# Side-chain requirements for an antibody Fv against a carrier domain

A surface crowded with charged side chains is well solvated, so a binder must make up for the water it displaces. The site on this carrier domain-containing protein poses that problem: its helices and loops mix glutamates and aspartates with basic residues and a few aliphatic ones.

Target sequence: MALTPHAAGRHRVRERRSATMSTAEEISTLLVANFGTDPLAIAPEVSLRHLRLDSLALEELRLIIEDRMGVDLDDVQLSSRDTVGRLVDLVHRKAAA

Starting Fv: VH: QVQLVQSGAEVKKPGSSVKVSCKASGGNFRRSLFSWVRQAPGQGLEWMGWIIPISGRTNYAQKFQGRVIITADESSNTAYMELNSLKSEDTAVYYCAKREKKKKKNSNSNRVGDDEIWGQGTMVTVSS VL: DIVLTQTPLSLPVSLGDQASISCRSSQSVLQSSGNSLLHWYLQKPGQSPKLLIYKISNRLSGVPDRFSGSGSGTDFTLKISRVEAEDLGVYFCSQEDGIFRQTFGAGTKLELK

Predicted complex (target, then binder):
Amino acid sequence: MALTPHAAGRHRVRERRSATMSTAEEISTLLVANFGTDPLAIAPEVSLRHLRLDSLALEELRLIIEDRMGVDLDDVQLSSRDTVGRLVDLVHRKAAA
Amino acid sequence: QVQLVQSGAEVKKPGSSVKVSCKASGGNFRRSLFSWVRQAPGQGLEWMGWIIPISGRTNYAQKFQGRVIITADESSNTAYMELNSLKSEDTAVYYCAKREKKKKKNSNSNRVGDDEIWGQGTMVTVSS
Amino acid sequence: DIVLTQTPLSLPVSLGDQASISCRSSQSVLQSSGNSLLHWYLQKPGQSPKLLIYKISNRLSGVPDRFSGSGSGTDFTLKISRVEAEDLGVYFCSQEDGIFRQTFGAGTKLELK
């Protein structure tokens, strides 16, 4: 792909978030950076509680996801019982709409 | 509509402390990130730190670590920045700012744009 | 910390001119998420700074389309196609990292010749 000098302008960065990074990858990055989550513990079937995200942390996570991914999650109910996979699906649907 | 109104100008002596308030009206105070930025006369902008009121979690610029304390009071929708051990070099206008989501009302999209709301600034003068 | 270097520091113009302001970062501002969190602010005389463009090229609502942002890696540009009197002031580029820590360029004063 365009990896020559000067090819860096725009080509892949012109693309939406999904073209450079999936919703799942983006959320994993946010969990690691902002909550210190072990990247090896993140998997679709793992609950947010298992990642040690209590109700206050979930509200911070909502704020961070909304800011970084440009989505509105006000009508989304998040619970510590939700899995990472469900969170990713919820955010992905909001980002695609 | 969201507004940030800051406390009034202050004149302080070296070695003292100042605590600037930033009262938010409108928006979601708890689920927000509030930043403090200062500007010395004729100079550029300098980020000092932020707070997320819902958890009280803060992050400070290294330059201010140990001298700055940022807090939030949910009951009054007010963020505070306290700067200790003041020096003449701390003479500046101090701003609070928060990120604000903007929905696209003429769209069926759940996407939002970003906006940023700034307070009017608080002049703090440190002189002997 | 990432240092942002703006050029020029002062940009004298006539109304109707095209203006171009450069911001160069000491290291890449590209996050692992694929986002480059590089922003532009305008501070008009006597006012608080106002965000104009976020994430390189996204204009906020109400920002005229004569403003455009571009760039990648470490080199970013703000262009104003036809300067109007309301555009005069100091322009700052800014970047934030993945945990919302922020730095600003020194500013570029857009002023009449």

All structures and outcomes are computed rather than measured, with each mutation's effect inferred from a predicted interface. Numbering is sequential along each chain. Binder residues carry the prefix VH or VL, and unprefixed residues belong to the target. The starting Fv serves as the first best design so far.

## The CDR3 loops

The first candidate is VH K101V/VL G98V. VH Lys101 rests against Glu66, and the backbone of VL Gly98 hydrogen-bonds to Asn34. For this variant, we expect binding to be far weaker than the starting design's. No reliable pose emerges. Removing a positive charge beside Glu66 is a plausible cause, but the two mutations are not separated.

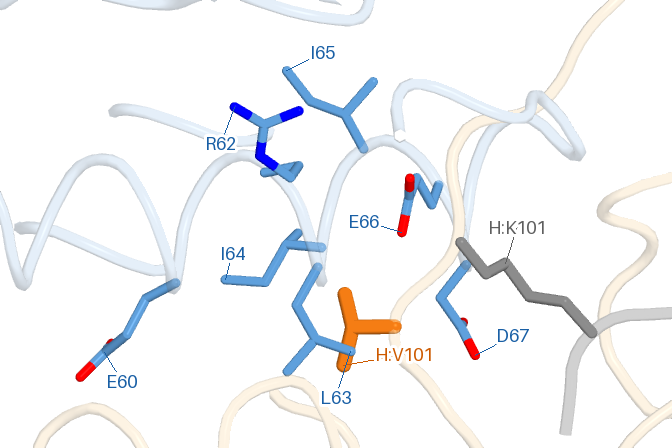
VH K101V laid onto the earlier pose near Leu63, Glu66 and Asp67, with the old side chain gray, the new one orange and target residues blue. Here and below, any dashes link polar atoms that lie close in one sampled model; the text counts only contacts that most of the models share.

## CDR-H2 and the helix around Glu60

VH I52F replaces an isoleucine that lies against Glu60 and Leu63. The predicted consequence is that binding improves, and the mutation is carried forward. VH Phe52 keeps both contacts and also reaches Ile64. Fuller coverage of this nonpolar patch probably outweighs the contacts lost elsewhere, with Arg68, Ala95 and Ala97.

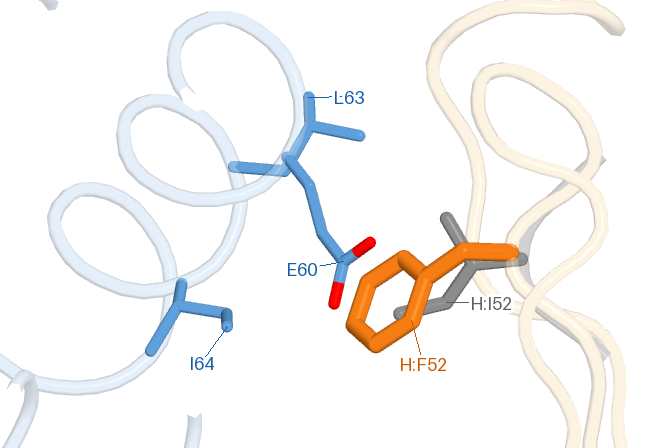
VH I52F beside Glu60, Leu63 and Ile64.

VH R57Y exchanges an arginine that forms a salt bridge with Glu60. Against the target, this variant is predicted to perform far worse than the best design so far. It cannot be placed with confidence, which suggests that a neutral aromatic ring is no substitute for the charge pair.

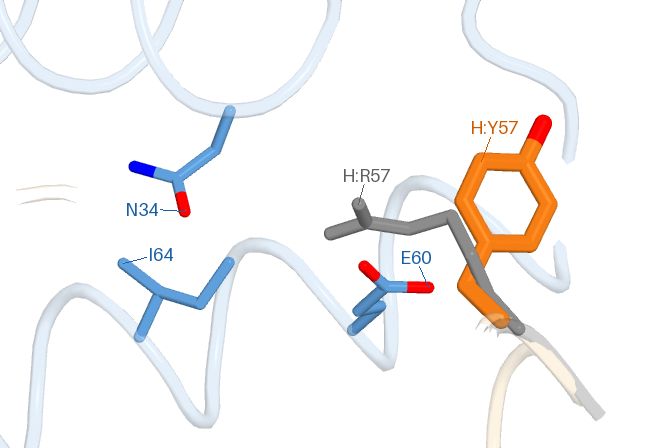
VH R57Y laid onto the earlier pose near Asn34, Glu60 and Ile64.

VH F52S puts serine in place of the ring covering Glu60, Leu63 and Ile64. Following this mutation, the modelled complex is much less stable. Its geometry is uncertain, but serine is probably too short to reach the helix.

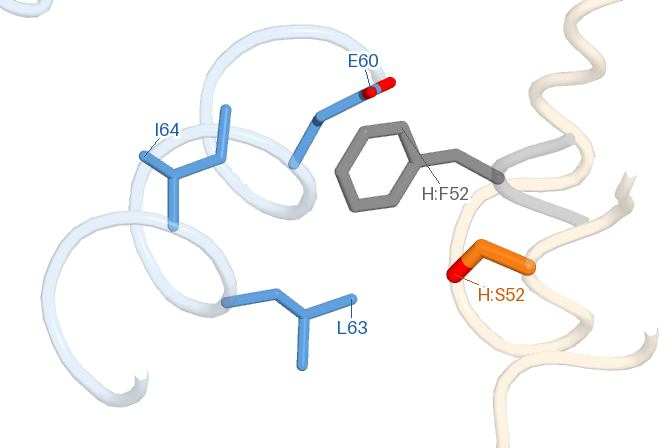
VH F52S beside Glu60, Leu63 and Ile64.

## The heavy-chain loops and neighbouring CDR-L3

VH R111K alters a CDR-H3 arginine that hydrogen-bonds to the backbone of Ala95. One would expect this variant to bind about as tightly as the best design so far, and it is not adopted. The lysine settles against Gly70, while VH Val112 loses contact with Val71. The charge is conserved, and the trade of contacts appears roughly even.

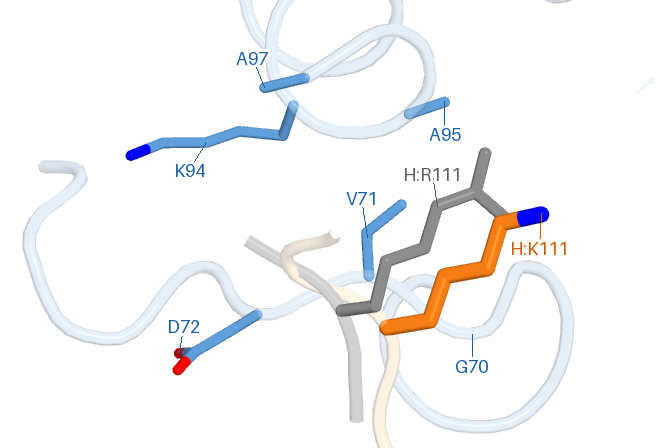
VH R111K near Gly70, Val71, Lys94 and Ala95.

VH R31K/F52R changes two loops. VH Arg31 touches Leu63 and forms salt bridges with Glu66 and Asp74, but sits near the like-charged Arg62; VH Phe52 covers Glu60, Leu63 and Ile64. For this variant, we expect stronger binding, and both mutations are carried forward. VH Lys31 retains only the Leu63 contact, and VH Arg52 forms a salt bridge with Glu60, while CDR-H3 gives up contacts with Gly70 and Asp72. Arginine has the reach that serine lacks and adds a complementary charge. Less repulsion from Arg62 may also help, so neither mutation can take sole credit.

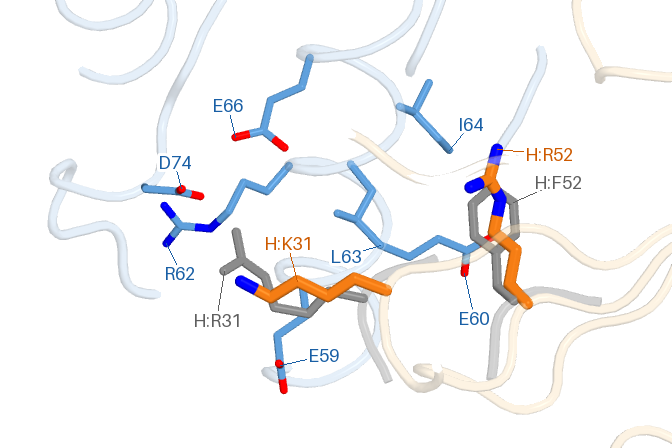
VH R31K/F52R among Glu60, Arg62, Leu63, Glu66 and Asp74.

VH S109L/VL G98L introduces two leucines. VH Ser109 has no persistent partner, and VL Gly98 only grazes Asn34 and Arg68. The computed result is that binding holds, and the pair is not kept. In a shifted pose, VH Leu109 meets Val71, VL Leu98 meets Ala33 and hydrogen-bonds to Asn34 through its backbone, and VL Leu37 contacts Arg68. These added contacts do not explain the lack of gain.

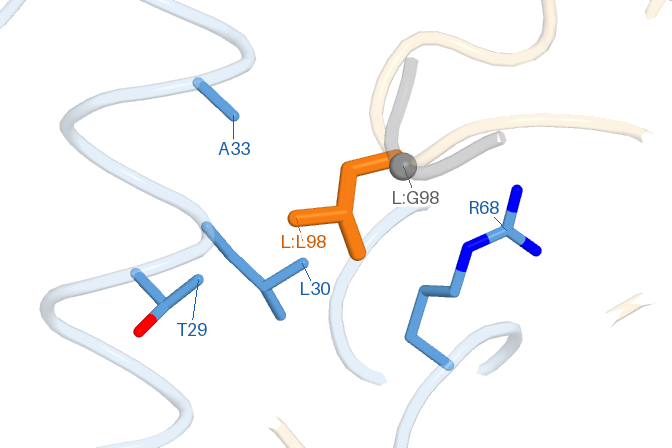
VL G98L near Thr29, Leu30, Ala33 and Arg68.

VH R111K recurs, now in a design where the arginine has no lasting target contact. The variant is predicted to perform on par with the best design so far, which stays unchanged. The lysine brushes Gly70, and VH Lys101 loses a salt bridge with Asp72. Either basic residue seems acceptable at this loosely engaged position.

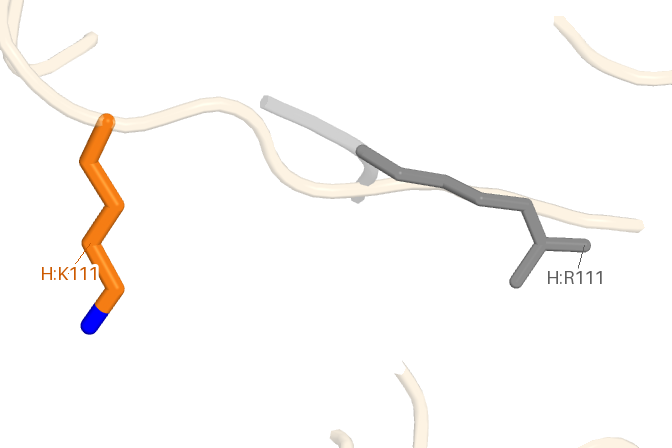
VH R111K with the old binder laid onto the new pose and no target residue close enough to draw.

## CDR-L3 at Arg68 and the heavy chain at Glu59 and Glu60

VL F100D replaces a ring that lies across Ile64, Asp67 and Arg68. Following this mutation, the complex is predicted to be far less stable. The aspartate pairs with Arg68 but sits close to Asp67, and the salt bridges from VL Glu96 to Arg68 and from VH Lys101 to Asp72 disappear. The new charge pair apparently just displaces an existing one while sacrificing nonpolar packing.

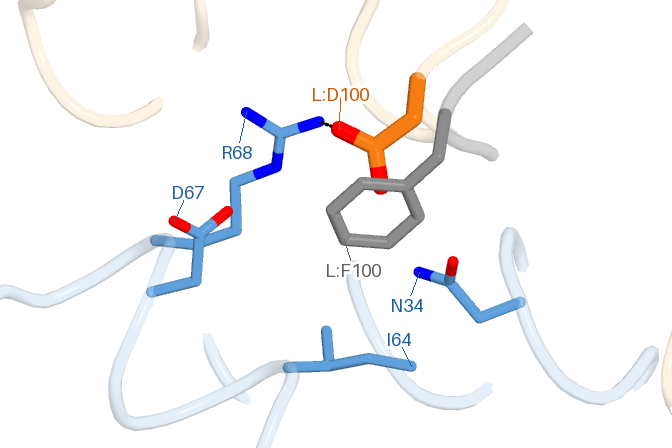
VL F100D beside Asn34, Ile64, Asp67 and Arg68.

VH R52P/R57S substitutes both arginines that pair with Glu60; VH Arg57 also hydrogen-bonds to the backbone of Asn34. One would expect this variant to bind far more weakly than the best design so far. No dependable pose results. Loss of the charges at Glu60 is the likely cause, consistent with VH R57Y, although proline may also distort the loop.

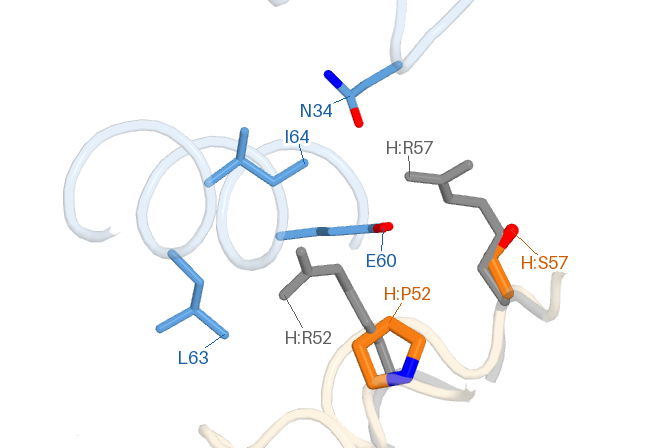
VH R52P/R57S laid onto the earlier pose near Asn34, Glu60, Leu63 and Ile64.

VH R30F/VL D97G changes an arginine in light contact with Leu56 and Glu59, and an aspartate whose backbone hydrogen-bonds to Arg68. For this variant, we expect much weaker binding. VH Phe30 only skims Leu56, and VL Gly97 scarcely reaches Arg68. The pose shifts, giving CDR-L1 new contacts with Ser22 and Glu26 but breaking the salt bridges from VH Arg52 to Glu60 and from VH Lys101 to Asp72. Either the lost positive charge or a more flexible CDR-L3 could be responsible.

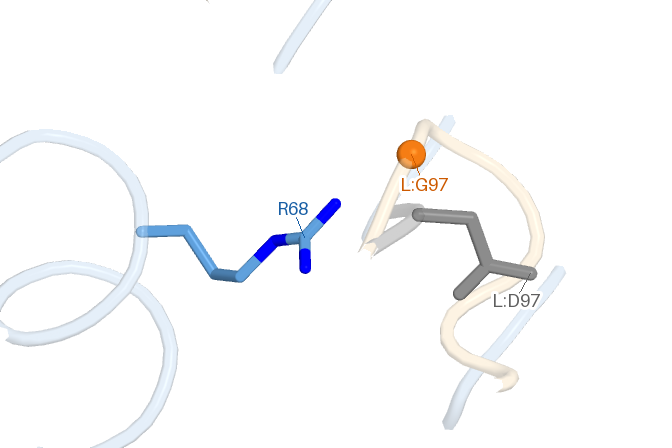
VL D97G beside Arg68, with the old binder laid onto the new pose.

## Neutral and acidic positions in CDR-H2 and CDR-H3

VH I54V shortens a side chain in contact with Glu59, Glu60 and Leu63. Predicted binding holds steady, and isoleucine stays. Valine touches the same three residues, so the extra carbon seems dispensable.

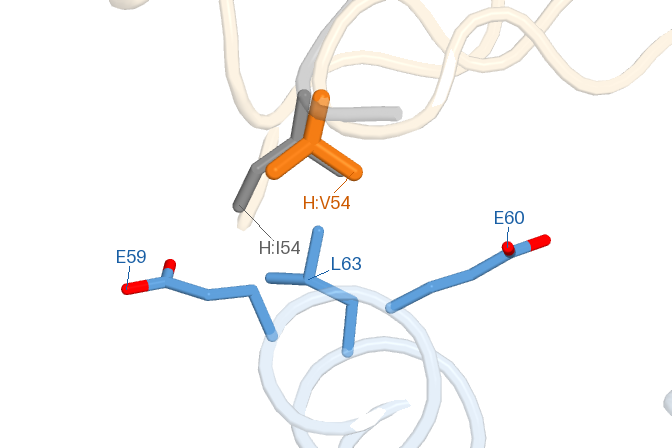
VH I54V against Glu59, Glu60 and Leu63.

VH S55N/N110F replaces a serine that hydrogen-bonds to Glu60 and an asparagine that grazes Glu66 and Gly70. Against the target, this variant is predicted to perform far worse than the best design so far. The Fv adopts a different pose, in which neither new residue has a steady partner. The lost hydrogen bond and the bulky ring in CDR-H3 are both possible causes.

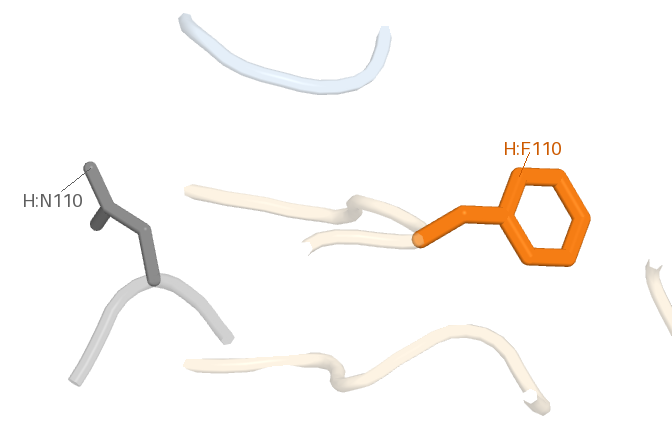
VH N110F with the old binder laid onto the new pose and no target residue near enough to show.

VH D114S changes a CDR-H3 aspartate that has no consistent target contact. Following this mutation, the modelled complex is more stable, and the serine is carried forward. It only brushes Asp67, but the rest of the loop engages: VH Lys103 forms a salt bridge with Asp72, VH Asn110 hydrogen-bonds to Lys94, and VH Arg111 to the backbone of Met69. VH Asp114 lies near Asp67 in the starting design, so removing its charge may let the loop approach the acidic surface more easily.

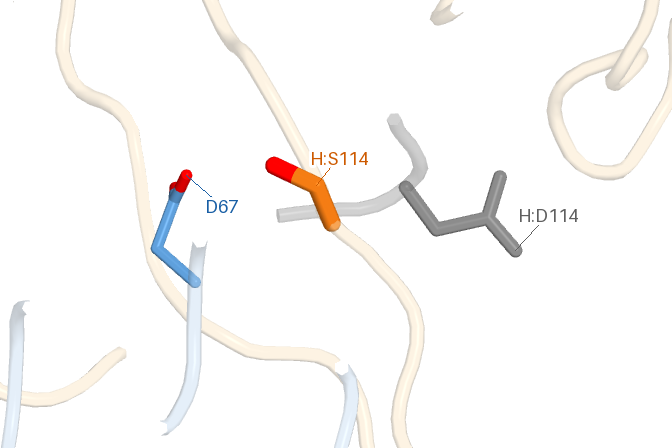
VH D114S near Asp67, with the old binder laid onto the new pose.

## Contacts around Leu63 and Ile64

VH K31Y replaces a lysine that touches Leu63 and now pairs with Asp74. One would expect this variant to bind more weakly than the best design so far. Tyrosine keeps the Leu63 contact but not the salt bridge. VH Ile54 also loses its contacts with Glu60 and Leu63, and VH Asn110 its bond to Lys94. Positive charge appears to suit this position better than aromatic bulk.

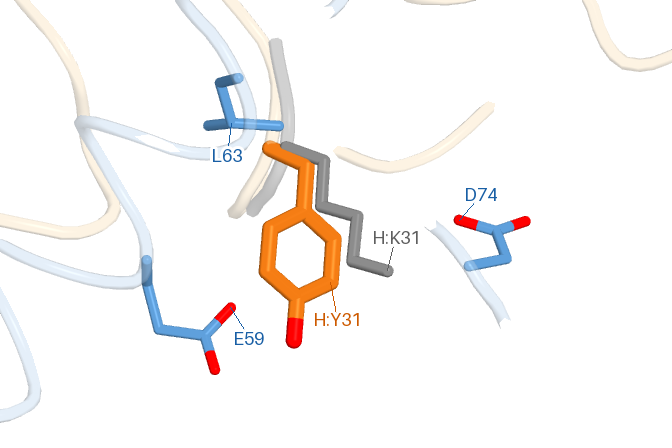
VH K31Y near Glu59, Leu63 and Asp74.

VL F100V puts a smaller nonpolar residue in place of the ring on Ile64, Asp67 and Arg68. For this variant, we expect weaker binding. Valine hardly reaches Asp67 and Arg68, and neighbouring light-chain contacts with Arg68 and Asn34 are lost, as is the bond from VH Asn110 to Lys94. Nonpolar character alone seems insufficient without the span of the ring.

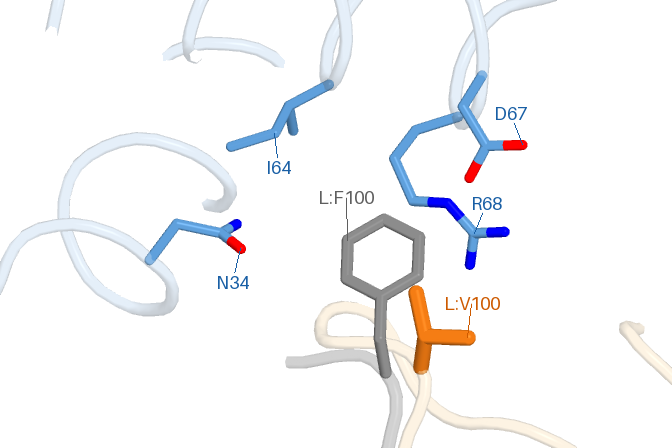
VL F100V beside Asn34, Ile64, Asp67 and Arg68.

## The whole interface

The best design overall differs from the start by VH R31K/I52R/D114S, with VH position 52 passing through phenylalanine on the way. It is predicted to bind far better than the starting Fv, and its interface is modelled with confidence.

Final Fv: VH: QVQLVQSGAEVKKPGSSVKVSCKASGGNFRKSLFSWVRQAPGQGLEWMGWIRPISGRTNYAQKFQGRVIITADESSNTAYMELNSLKSEDTAVYYCAKREKKKKKNSNSNRVGSDEIWGQGTMVTVSS VL: DIVLTQTPLSLPVSLGDQASISCRSSQSVLQSSGNSLLHWYLQKPGQSPKLLIYKISNRLSGVPDRFSGSGSGTDFTLKISRVEAEDLGVYFCSQEDGIFRQTFGAGTKLELK

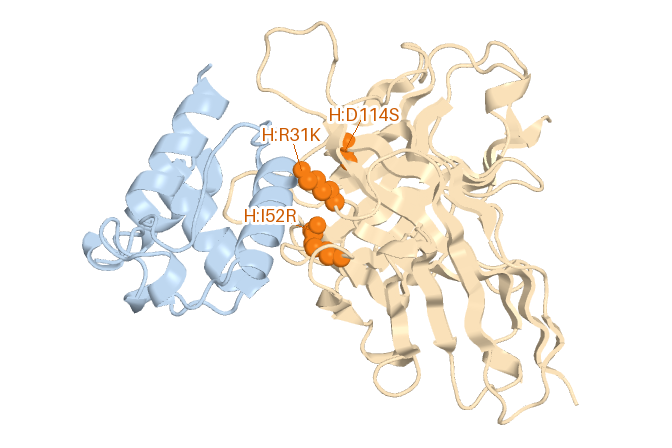
The final complex, with the target pale blue, the binder pale orange and the side chains that differ from the start as orange spheres.

The predictions favor long, basic side chains along the target's acidic stretch. VH Arg52 and VH Arg57 converge on Glu60, supported by a hydrogen bond from VH Ser55. VH Arg30 pairs with Glu59, VH Lys31 with Asp74 and VH Arg99 with Asp67, while VH Lys101 and VH Lys103 together cover Glu66, Asp72 and Asp74. At VH position 114, neutral serine is preferred to aspartate despite little direct contact.

They also favor nonpolar packing beside these charges: a large aromatic at VL position 100 across Ile64, Asp67 and Arg68, and isoleucine or valine at VH position 54. Lysine at VH position 111 is tolerated without predicted benefit, as is the pair of leucines at VH position 109 and VL position 98.

The changes to avoid, on these predictions, are tyrosine in place of the basic residue at VH position 31 or 57, a short side chain at VH position 52, and a small or acidic residue at VL position 100. VH K101V/VL G98V, VH R30F/VL D97G and VH S55N/N110F are also strongly disfavored, although that evidence applies only to the pairs.